# Side-chain swaps in a minibinder against a Brix domain protein

The target was a Brix domain-containing protein from Methanobrevibacter sp.

Target sequence: MLISTSRKPSQKTRKFCKNLAHATGSNSVNRGKMNMRELLLKALEVDEFNLAIVNEIKGNPSRISFYSNKGELLLSILIGASEESEKMNIAPSQLKIVSEVSELDVLHKILDMDLVYKAEENYILISKSDDSVAKINFINKFGEKINFQINVKKILEVSND

Starting binder: MSLRALEIMAEILRAYFRRRVEILRARFRAYGGDEDAEEMLEFFEDLLEDLIDELQARIFRAERKRRSQ

Every structure and outcome here was computed rather than measured, with each effect judged by comparing predicted interfaces.

## Glu11Leu

Glu11, on the binder's first helix, lay against target Asn35 and hydrogen-bonded to it. With Glu11Leu in place, the binder was predicted to perform far worse than the starting design, which remained the baseline. Leucine found no lasting partner, and binder Arg64 lost touch with target Leu44. A hydrocarbon side chain cannot replace the hydrogen bond, and it probably suits this polar patch poorly.

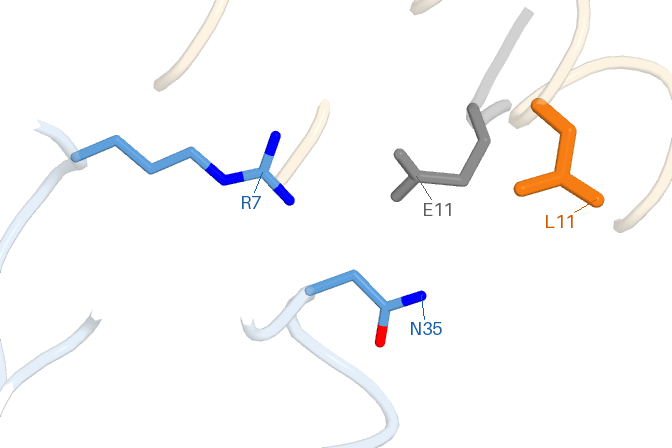
Glu11Leu beside target Arg7 and Asn35, with the old side chain in gray, the new one in orange and target residues in blue. Only one of the repeated predictions is pictured each time, with dashes for its possible hydrogen bonds; the description keeps to bonds found in a majority of the models.

## Glu11Gln/Glu39Trp/Glu63Pro

Besides Glu11, this variant changed two glutamates on the second helix: Glu39, salt-bridged to target Lys58, and Glu63, salt-bridged to target Arg37. It likely ranked far below the baseline as a binder and was dropped. The model could not place it reliably. Three acids had gone at once, and proline tends to disrupt a helix, but the blame could not be divided.

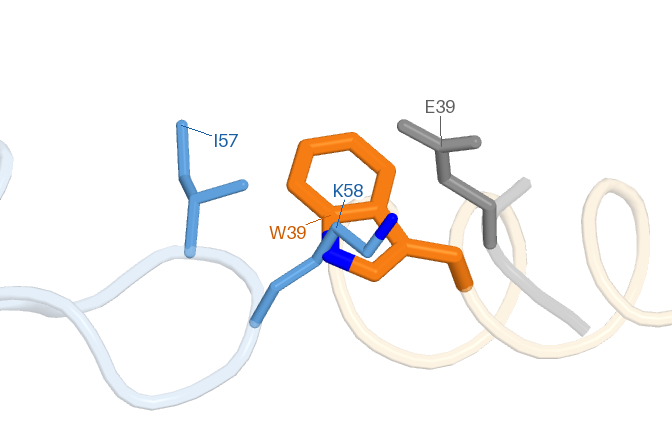
Glu39Trp, overlaid on the baseline pose, near target Ile57 and Lys58.

## Arg61His

Binder Arg61 rested on the target loop at Gly71 and Glu72. Arg61His was predicted to leave binding about as it was, so arginine stayed. Histidine kept those contacts and added target Lys70. Elsewhere, binder Arg4 approached the like-charged target Arg37, and binder Arg64 left target Leu44. A ring apparently covered this loop about as well as a long chain.

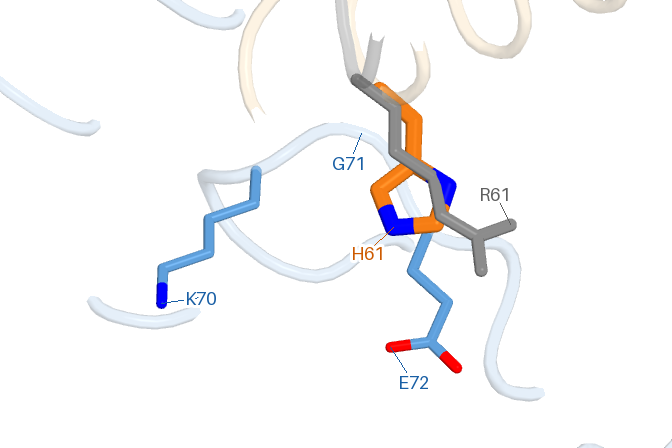
Arg61His with target Lys70, Gly71 and Glu72.

## Asp53His

Binder Asp53 formed a salt bridge with target Arg31 and sat against target Met36. The Asp53His variant brought a large loss in predicted affinity and was discarded. No trustworthy pose emerged. Histidine is bulkier and lacks the negative charge, so the site probably needs a compact acid facing the arginine.

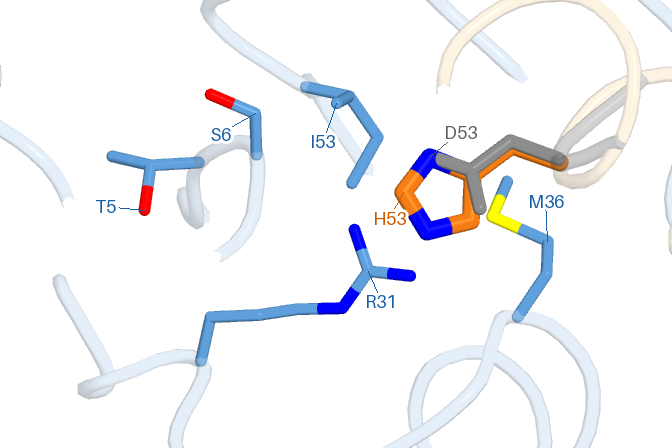
Asp53His, overlaid on the baseline pose, among target Thr5, Ser6, Arg31, Met36 and Ile53.

## Glu7Tyr/Glu11Ser/Arg18Asn

On the first helix, Glu7 touched target Arg37, Glu11 bonded to target Asn35, and Arg18 pressed against the like-charged target Arg7. With Glu7Tyr/Glu11Ser/Arg18Asn in place, the binder underperformed the baseline in the prediction and was set aside.

Tyr7 still met Arg37, but Ser11 only grazed Asn35 and Asn18 had no stable partner. Binder Glu49 picked up target Ser6 and the Arg7 backbone, while binder Arg64 lost target Leu44. Shortening residue 11 may have cost more than relieving the repulsion gained, though the swaps were not separated.

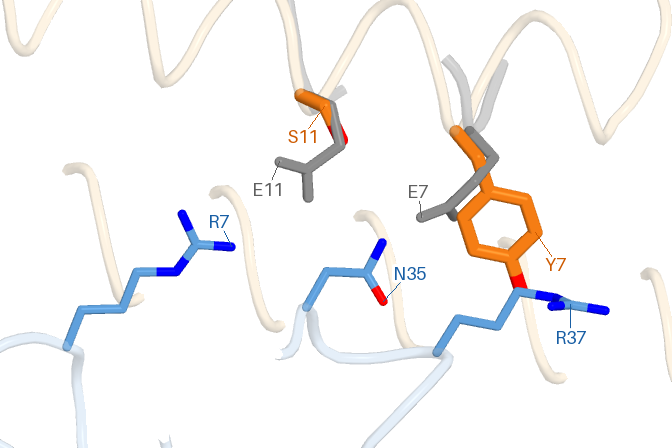
Glu7Tyr and Glu11Ser near target Arg7, Asn35 and Arg37.

## Ala57Leu

Binder Ala57 nestled among target Met36, Tyr67 and Gly71. With Ala57Leu, the binder likely ranked far below the baseline, and alanine was retained. The predicted placement became uncertain. I would infer crowding: where a methyl group already reaches the target, a larger side chain may keep the helix from seating.

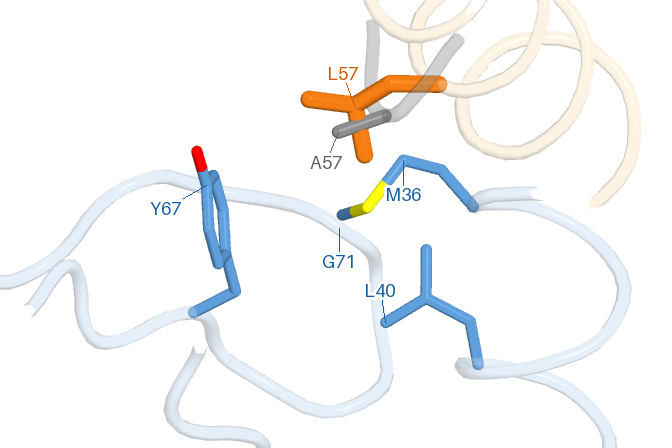
Ala57Leu amid target Met36, Leu40, Tyr67 and Gly71.

## Arg58Ala

Binder Arg58 only brushed target Gly71. Arg58Ala was predicted to strengthen binding, and it became the baseline. Alanine was just as peripheral, but binder Arg61 gained a hydrogen bond to the Gly71 backbone. The swapped residue's own contacts do not explain the gain. Removing a positive charge near a basic surface may have helped, as may alanine's preference for helices.

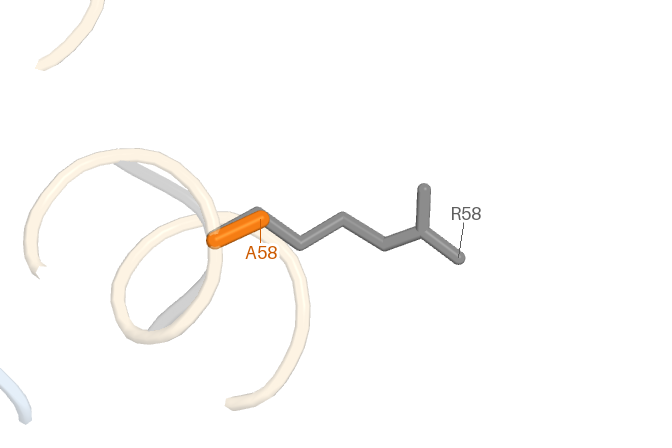
Arg58Ala, with no target residue near enough to draw.

## Phe43Tyr/Asp46Thr/Ala57Arg

Binder Phe43 had no regular partner, Asp46 hydrogen-bonded to target Asn55 and paired with target Arg63, and Ala57 occupied its niche by target Tyr67. This variant suffered a large loss in predicted affinity and was rejected.

Tyr43 stayed unengaged, and Thr46 gave up both bonds for a glancing contact with target Glu56. Arg57 kept alanine's neighbors and bonded to the target Gly71 backbone, while binder Arg61 lost its bond there. Either the missing acid or the bulk at 57 could have been responsible.

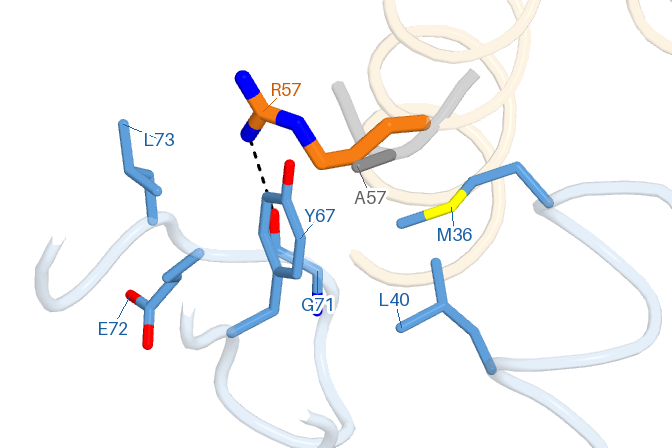
Ala57Arg with target Met36, Leu40, Tyr67 and Gly71 to Leu73.

## Glu7Tyr/Gln56Thr/Arg64Met

In this baseline, binder Glu7 hydrogen-bonded to target Asn35, Gln56 touched target Met36 and bonded to its backbone, and Arg64 leaned on target Leu44. With Glu7Tyr/Gln56Thr/Arg64Met in place, the binder was predicted to outperform the baseline, and all three swaps were carried forward.

Tyr7 lay against target Arg37, Thr56 touched Met36 and Arg37, and Met64 kept Leu44. Binder Glu11 traded its Asn35 bond for a salt bridge with target Arg7, which binder Arg14 now also touched, and binder Ala57 lost Met36. An aromatic ring suits arginine's flat end and methionine suits leucine, but no single swap could be credited.

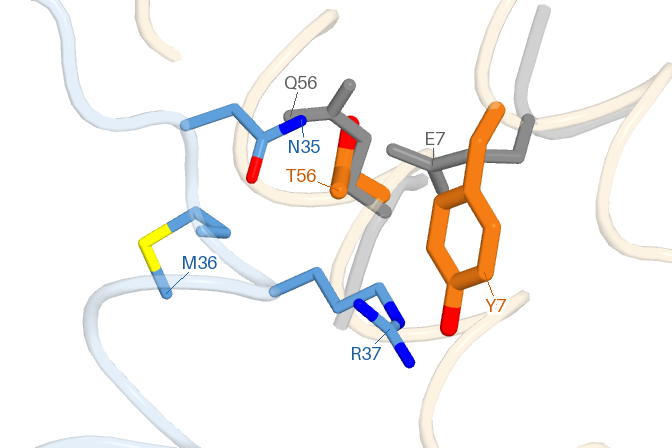
Gln56Thr and Glu7Tyr beside target Asn35, Met36 and Arg37.

## Glu11Leu/Asp53Thr/Phe60Val

Binder Glu11 and Asp53 were paired with target Arg7 and Arg31, while Phe60 sat among target Arg37, Leu40, Leu41, Leu44 and Lys70. With these swaps, the binder likely ranked far below the baseline, which stood. It adopted a different pose in which none of the new residues held a contact. Removing the salt bridges and the aromatic ring together probably left too little to anchor it.

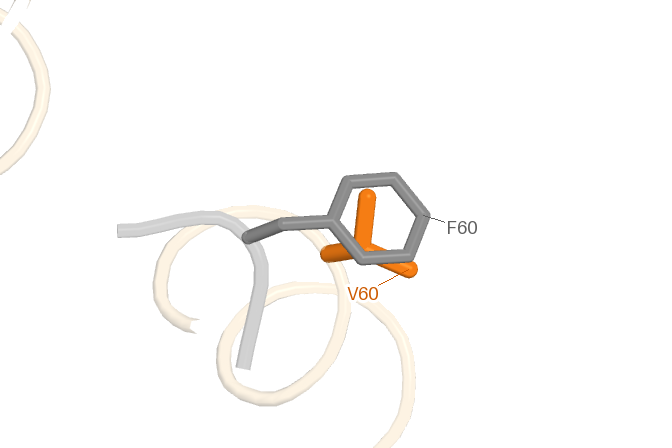
Phe60Val, with the earlier binder overlaid on the variant's pose and no target residue near enough to draw.

## Arg14Lys/Asp50Ser/Glu63Asp

Binder Arg14 touched target Arg7 and lay near target Arg31, despite their shared charge. Asp50 paired with target Arg63, and binder Glu63 with target Arg37. Together the swaps were predicted to weaken binding and were not kept.

Lys14 retained the repulsion without the packing, Ser50 offered Arg63 only a hydrogen bond, and Asp63 fell short of Arg37. Binder Glu11 also lost its salt bridge. Added contacts with target Asn35, Met36 and Lys70 apparently did not offset the combined loss of charge pairs.

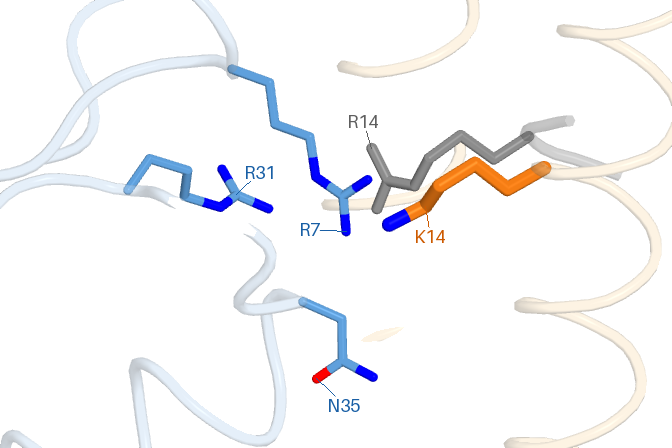
Arg14Lys near target Arg7, Arg31 and Asn35.

## Glu11Trp/Glu63Val/Arg67Trp

Binder Glu11 and Glu63 were salt-bridged to target Arg7 and Arg37, and binder Arg67 sat close to the like-charged Arg37. The variant showed a steep drop in predicted affinity and was abandoned. The model settled on no convincing arrangement. Any relief from removing Arg67 was presumably outweighed by putting hydrophobic residues where acids had met arginines.

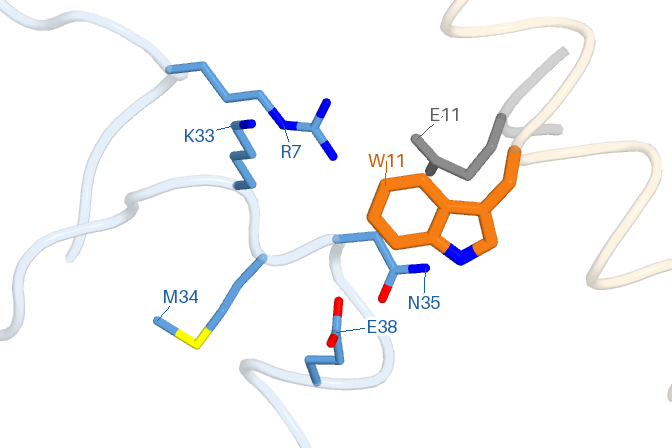
Glu11Trp, overlaid on the baseline pose, near target Arg7, Lys33, Met34, Asn35 and Glu38.

## Phe60Leu/Glu63Ala/Met64Arg

These binder residues all faced one target helix: Phe60 at the patch around Leu40 and Leu41, Glu63 at Arg37, and Met64 at Leu44. With Phe60Leu/Glu63Ala/Met64Arg in place, the binder was predicted to fall far short of the baseline and was dropped. Its position was too uncertain to read contacts from. Leucine may fill the patch less well than phenylalanine, but the other swaps clouded that inference.

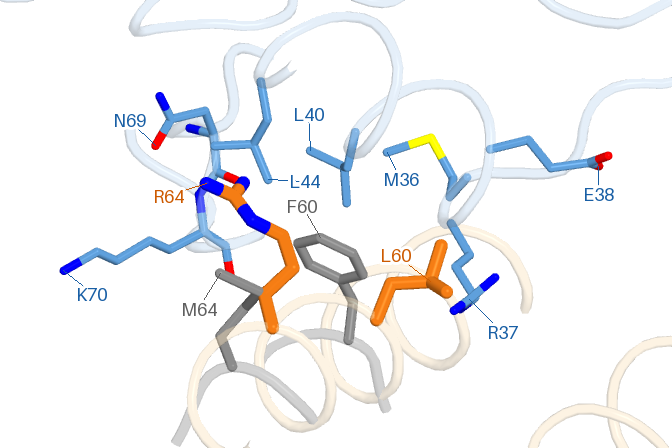
Phe60Leu and Met64Arg, overlaid on the baseline pose, near target Met36, Arg37, Leu40, Leu44 and Lys70.

## Glu39Trp/Asp50Met/Arg67Asp

Binder Glu39 touched target Lys58, Asp50 paired with target Arg63, and Arg67 lay near target Arg37. With these swaps, the binder likely ranked alongside the baseline, which was retained.

Trp39 rested on Lys58 and Met50 on Arg63, while Asp67 removed the repulsion without finding a partner. Binder Phe43 reached target Ile57, and binder Met64 reached target Lys70. Lysine and arginine have long hydrocarbon stems, so nonpolar contact may have compensated for the lost salt bridge.

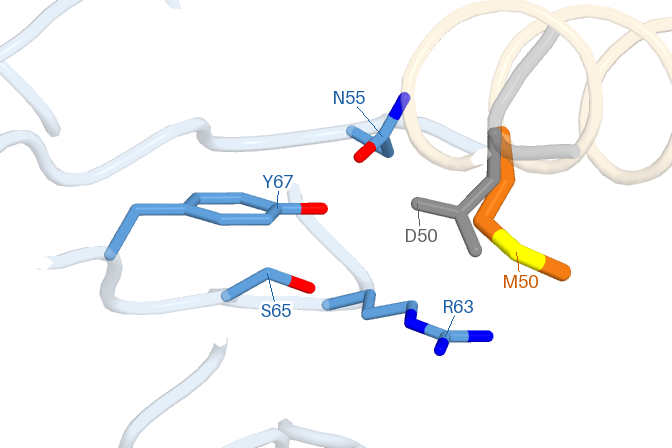
Asp50Met with target Asn55, Arg63, Ser65 and Tyr67.

## Asp46Glu/Asp50Val/Ala62Leu

Binder Asp46 and Asp50 both paired with target Arg63, and Asp46 also hydrogen-bonded to target Asn55. Ala62 made no lasting contact. Asp46Glu/Asp50Val/Ala62Leu was predicted to strengthen binding and became the baseline.

Glu46 kept the salt bridge and lay across target Asn55 and Ile57, while Val50 rested against Asn55 and Arg63. Leu62 stayed unengaged, and binder Thr56 gained target Asn35. One acid may have been enough for Arg63, freeing its neighbor to cover the sheet, although the swaps were only tested together.

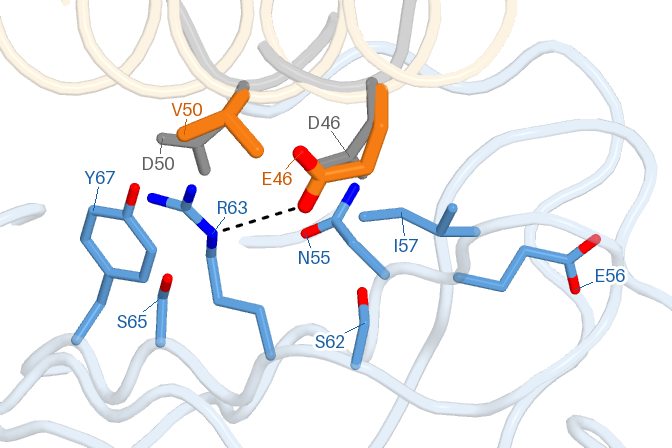
Asp46Glu and Asp50Val over target Asn55, Glu56, Ile57, Ser62, Arg63, Ser65 and Tyr67.

## Val50Ala/Asp53Ala/Arg61Lys

Binder Val50 covered target Asn55 and Arg63, Asp53 engaged target Arg31 and Met36, and Arg61 held the target's Gly71–Glu72 loop. The variant incurred a large loss in predicted affinity and was discarded. The binder moved to another pose, with no stable contacts at these positions. Losing Asp53 was a plausible cause, given Asp53His, but the other swaps may have contributed.

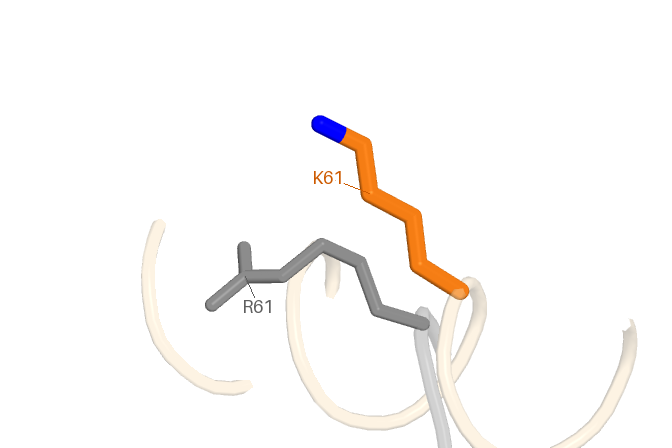
Arg61Lys, with the earlier binder overlaid on the variant's pose and no target residue near enough to draw.

## Glu46Asp/Phe60Ile/Glu63His

Binder Glu46 paired with target Arg63, Phe60 filled the target's leucine patch, and Glu63 paired with target Arg37. With Glu46Asp/Phe60Ile/Glu63His in place, the binder was predicted to underperform the baseline badly and was rejected. No dependable pose was found. Earlier baselines had carried Asp46, so suspicion fell mainly on the other swaps, particularly the loss of the aromatic ring.

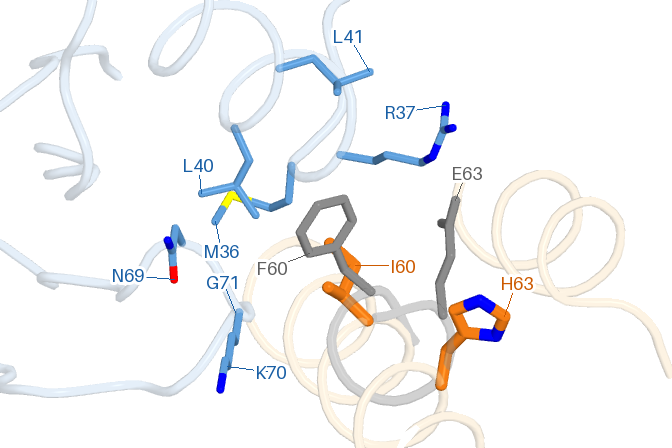
Phe60Ile and Glu63His near target Met36, Arg37, Leu40, Leu41 and Asn69 to Gly71.

## Glu39Ser/Glu42Phe/Glu63Asp

Binder Glu39 was salt-bridged to target Lys58, which Glu42 also touched, and Glu63 paired with target Arg37. With these swaps, the binder likely ranked level with the baseline, so they were not adopted.

Ser39 disengaged, Phe42 lay against Lys58, and Asp63 only skimmed Arg37. Binder Phe43 gained target Ile57 and binder Glu46 bonded to target Ser62, while binder Thr56 lost target Asn35. Either those salt bridges were dispensable or the new contacts made up for them.

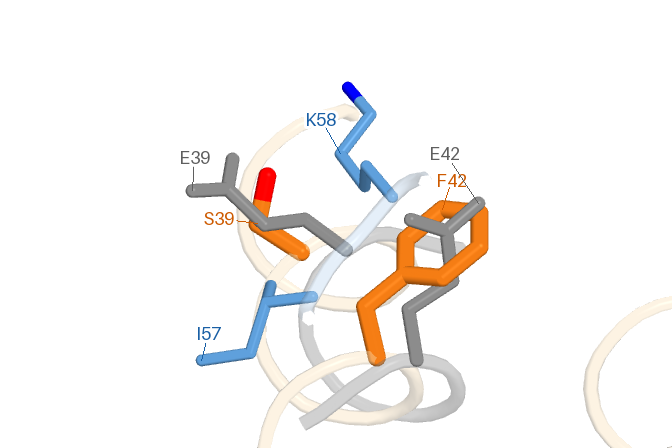
Glu42Phe and Glu39Ser beside target Ile57 and Lys58.

## What the predictions favor

The best design carried Glu7Tyr/Asp46Glu/Asp50Val/Gln56Thr/Arg58Ala/Ala62Leu/Arg64Met. Its interface was modelled with confidence, and it was predicted to bind far better than the starting design.

Final binder: MSLRALYIMAEILRAYFRRRVEILRARFRAYGGDEDAEEMLEFFEELLEVLIDELTAAIFRLEMKRRSQ

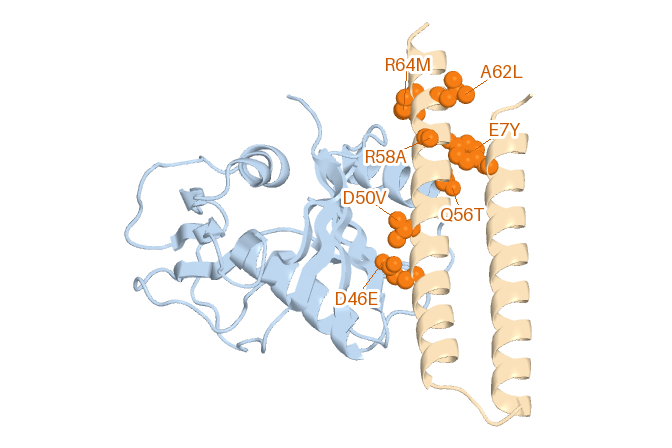
The final complex, with the target in pale blue, the binder in pale orange and side chains that differ from the start as orange spheres.

The predictions favor a binder that covers the target's hydrophobic patch and meets the surrounding arginines with acids. Single swaps gave the clearest evidence: keep Glu11 by target Arg7 and Asn35, Asp53 by target Arg31, and a small Ala57 against target Tyr67 and Gly71. Alanine was also preferred to arginine at binder position 58. Phe60 appears to be the anchor on target Leu40, Leu41 and Leu44, since every variant lacking it fared far worse, though each carried other swaps.

On the target's sheet, the predictions favor an acid at binder position 46 facing Arg63, with nonpolar Val50 beside it. Tyr7, Thr56 and Met64 were favored as a set. Arginine or histidine served at position 61, and positions 39, 42 and 67 seemed flexible. Glu63 is the safer partner for target Arg37, although aspartate was tolerated in one combination.

The changes to avoid are bulk at binder position 57, smaller aliphatic residues at 60, and loss of the acids at 11 and 53.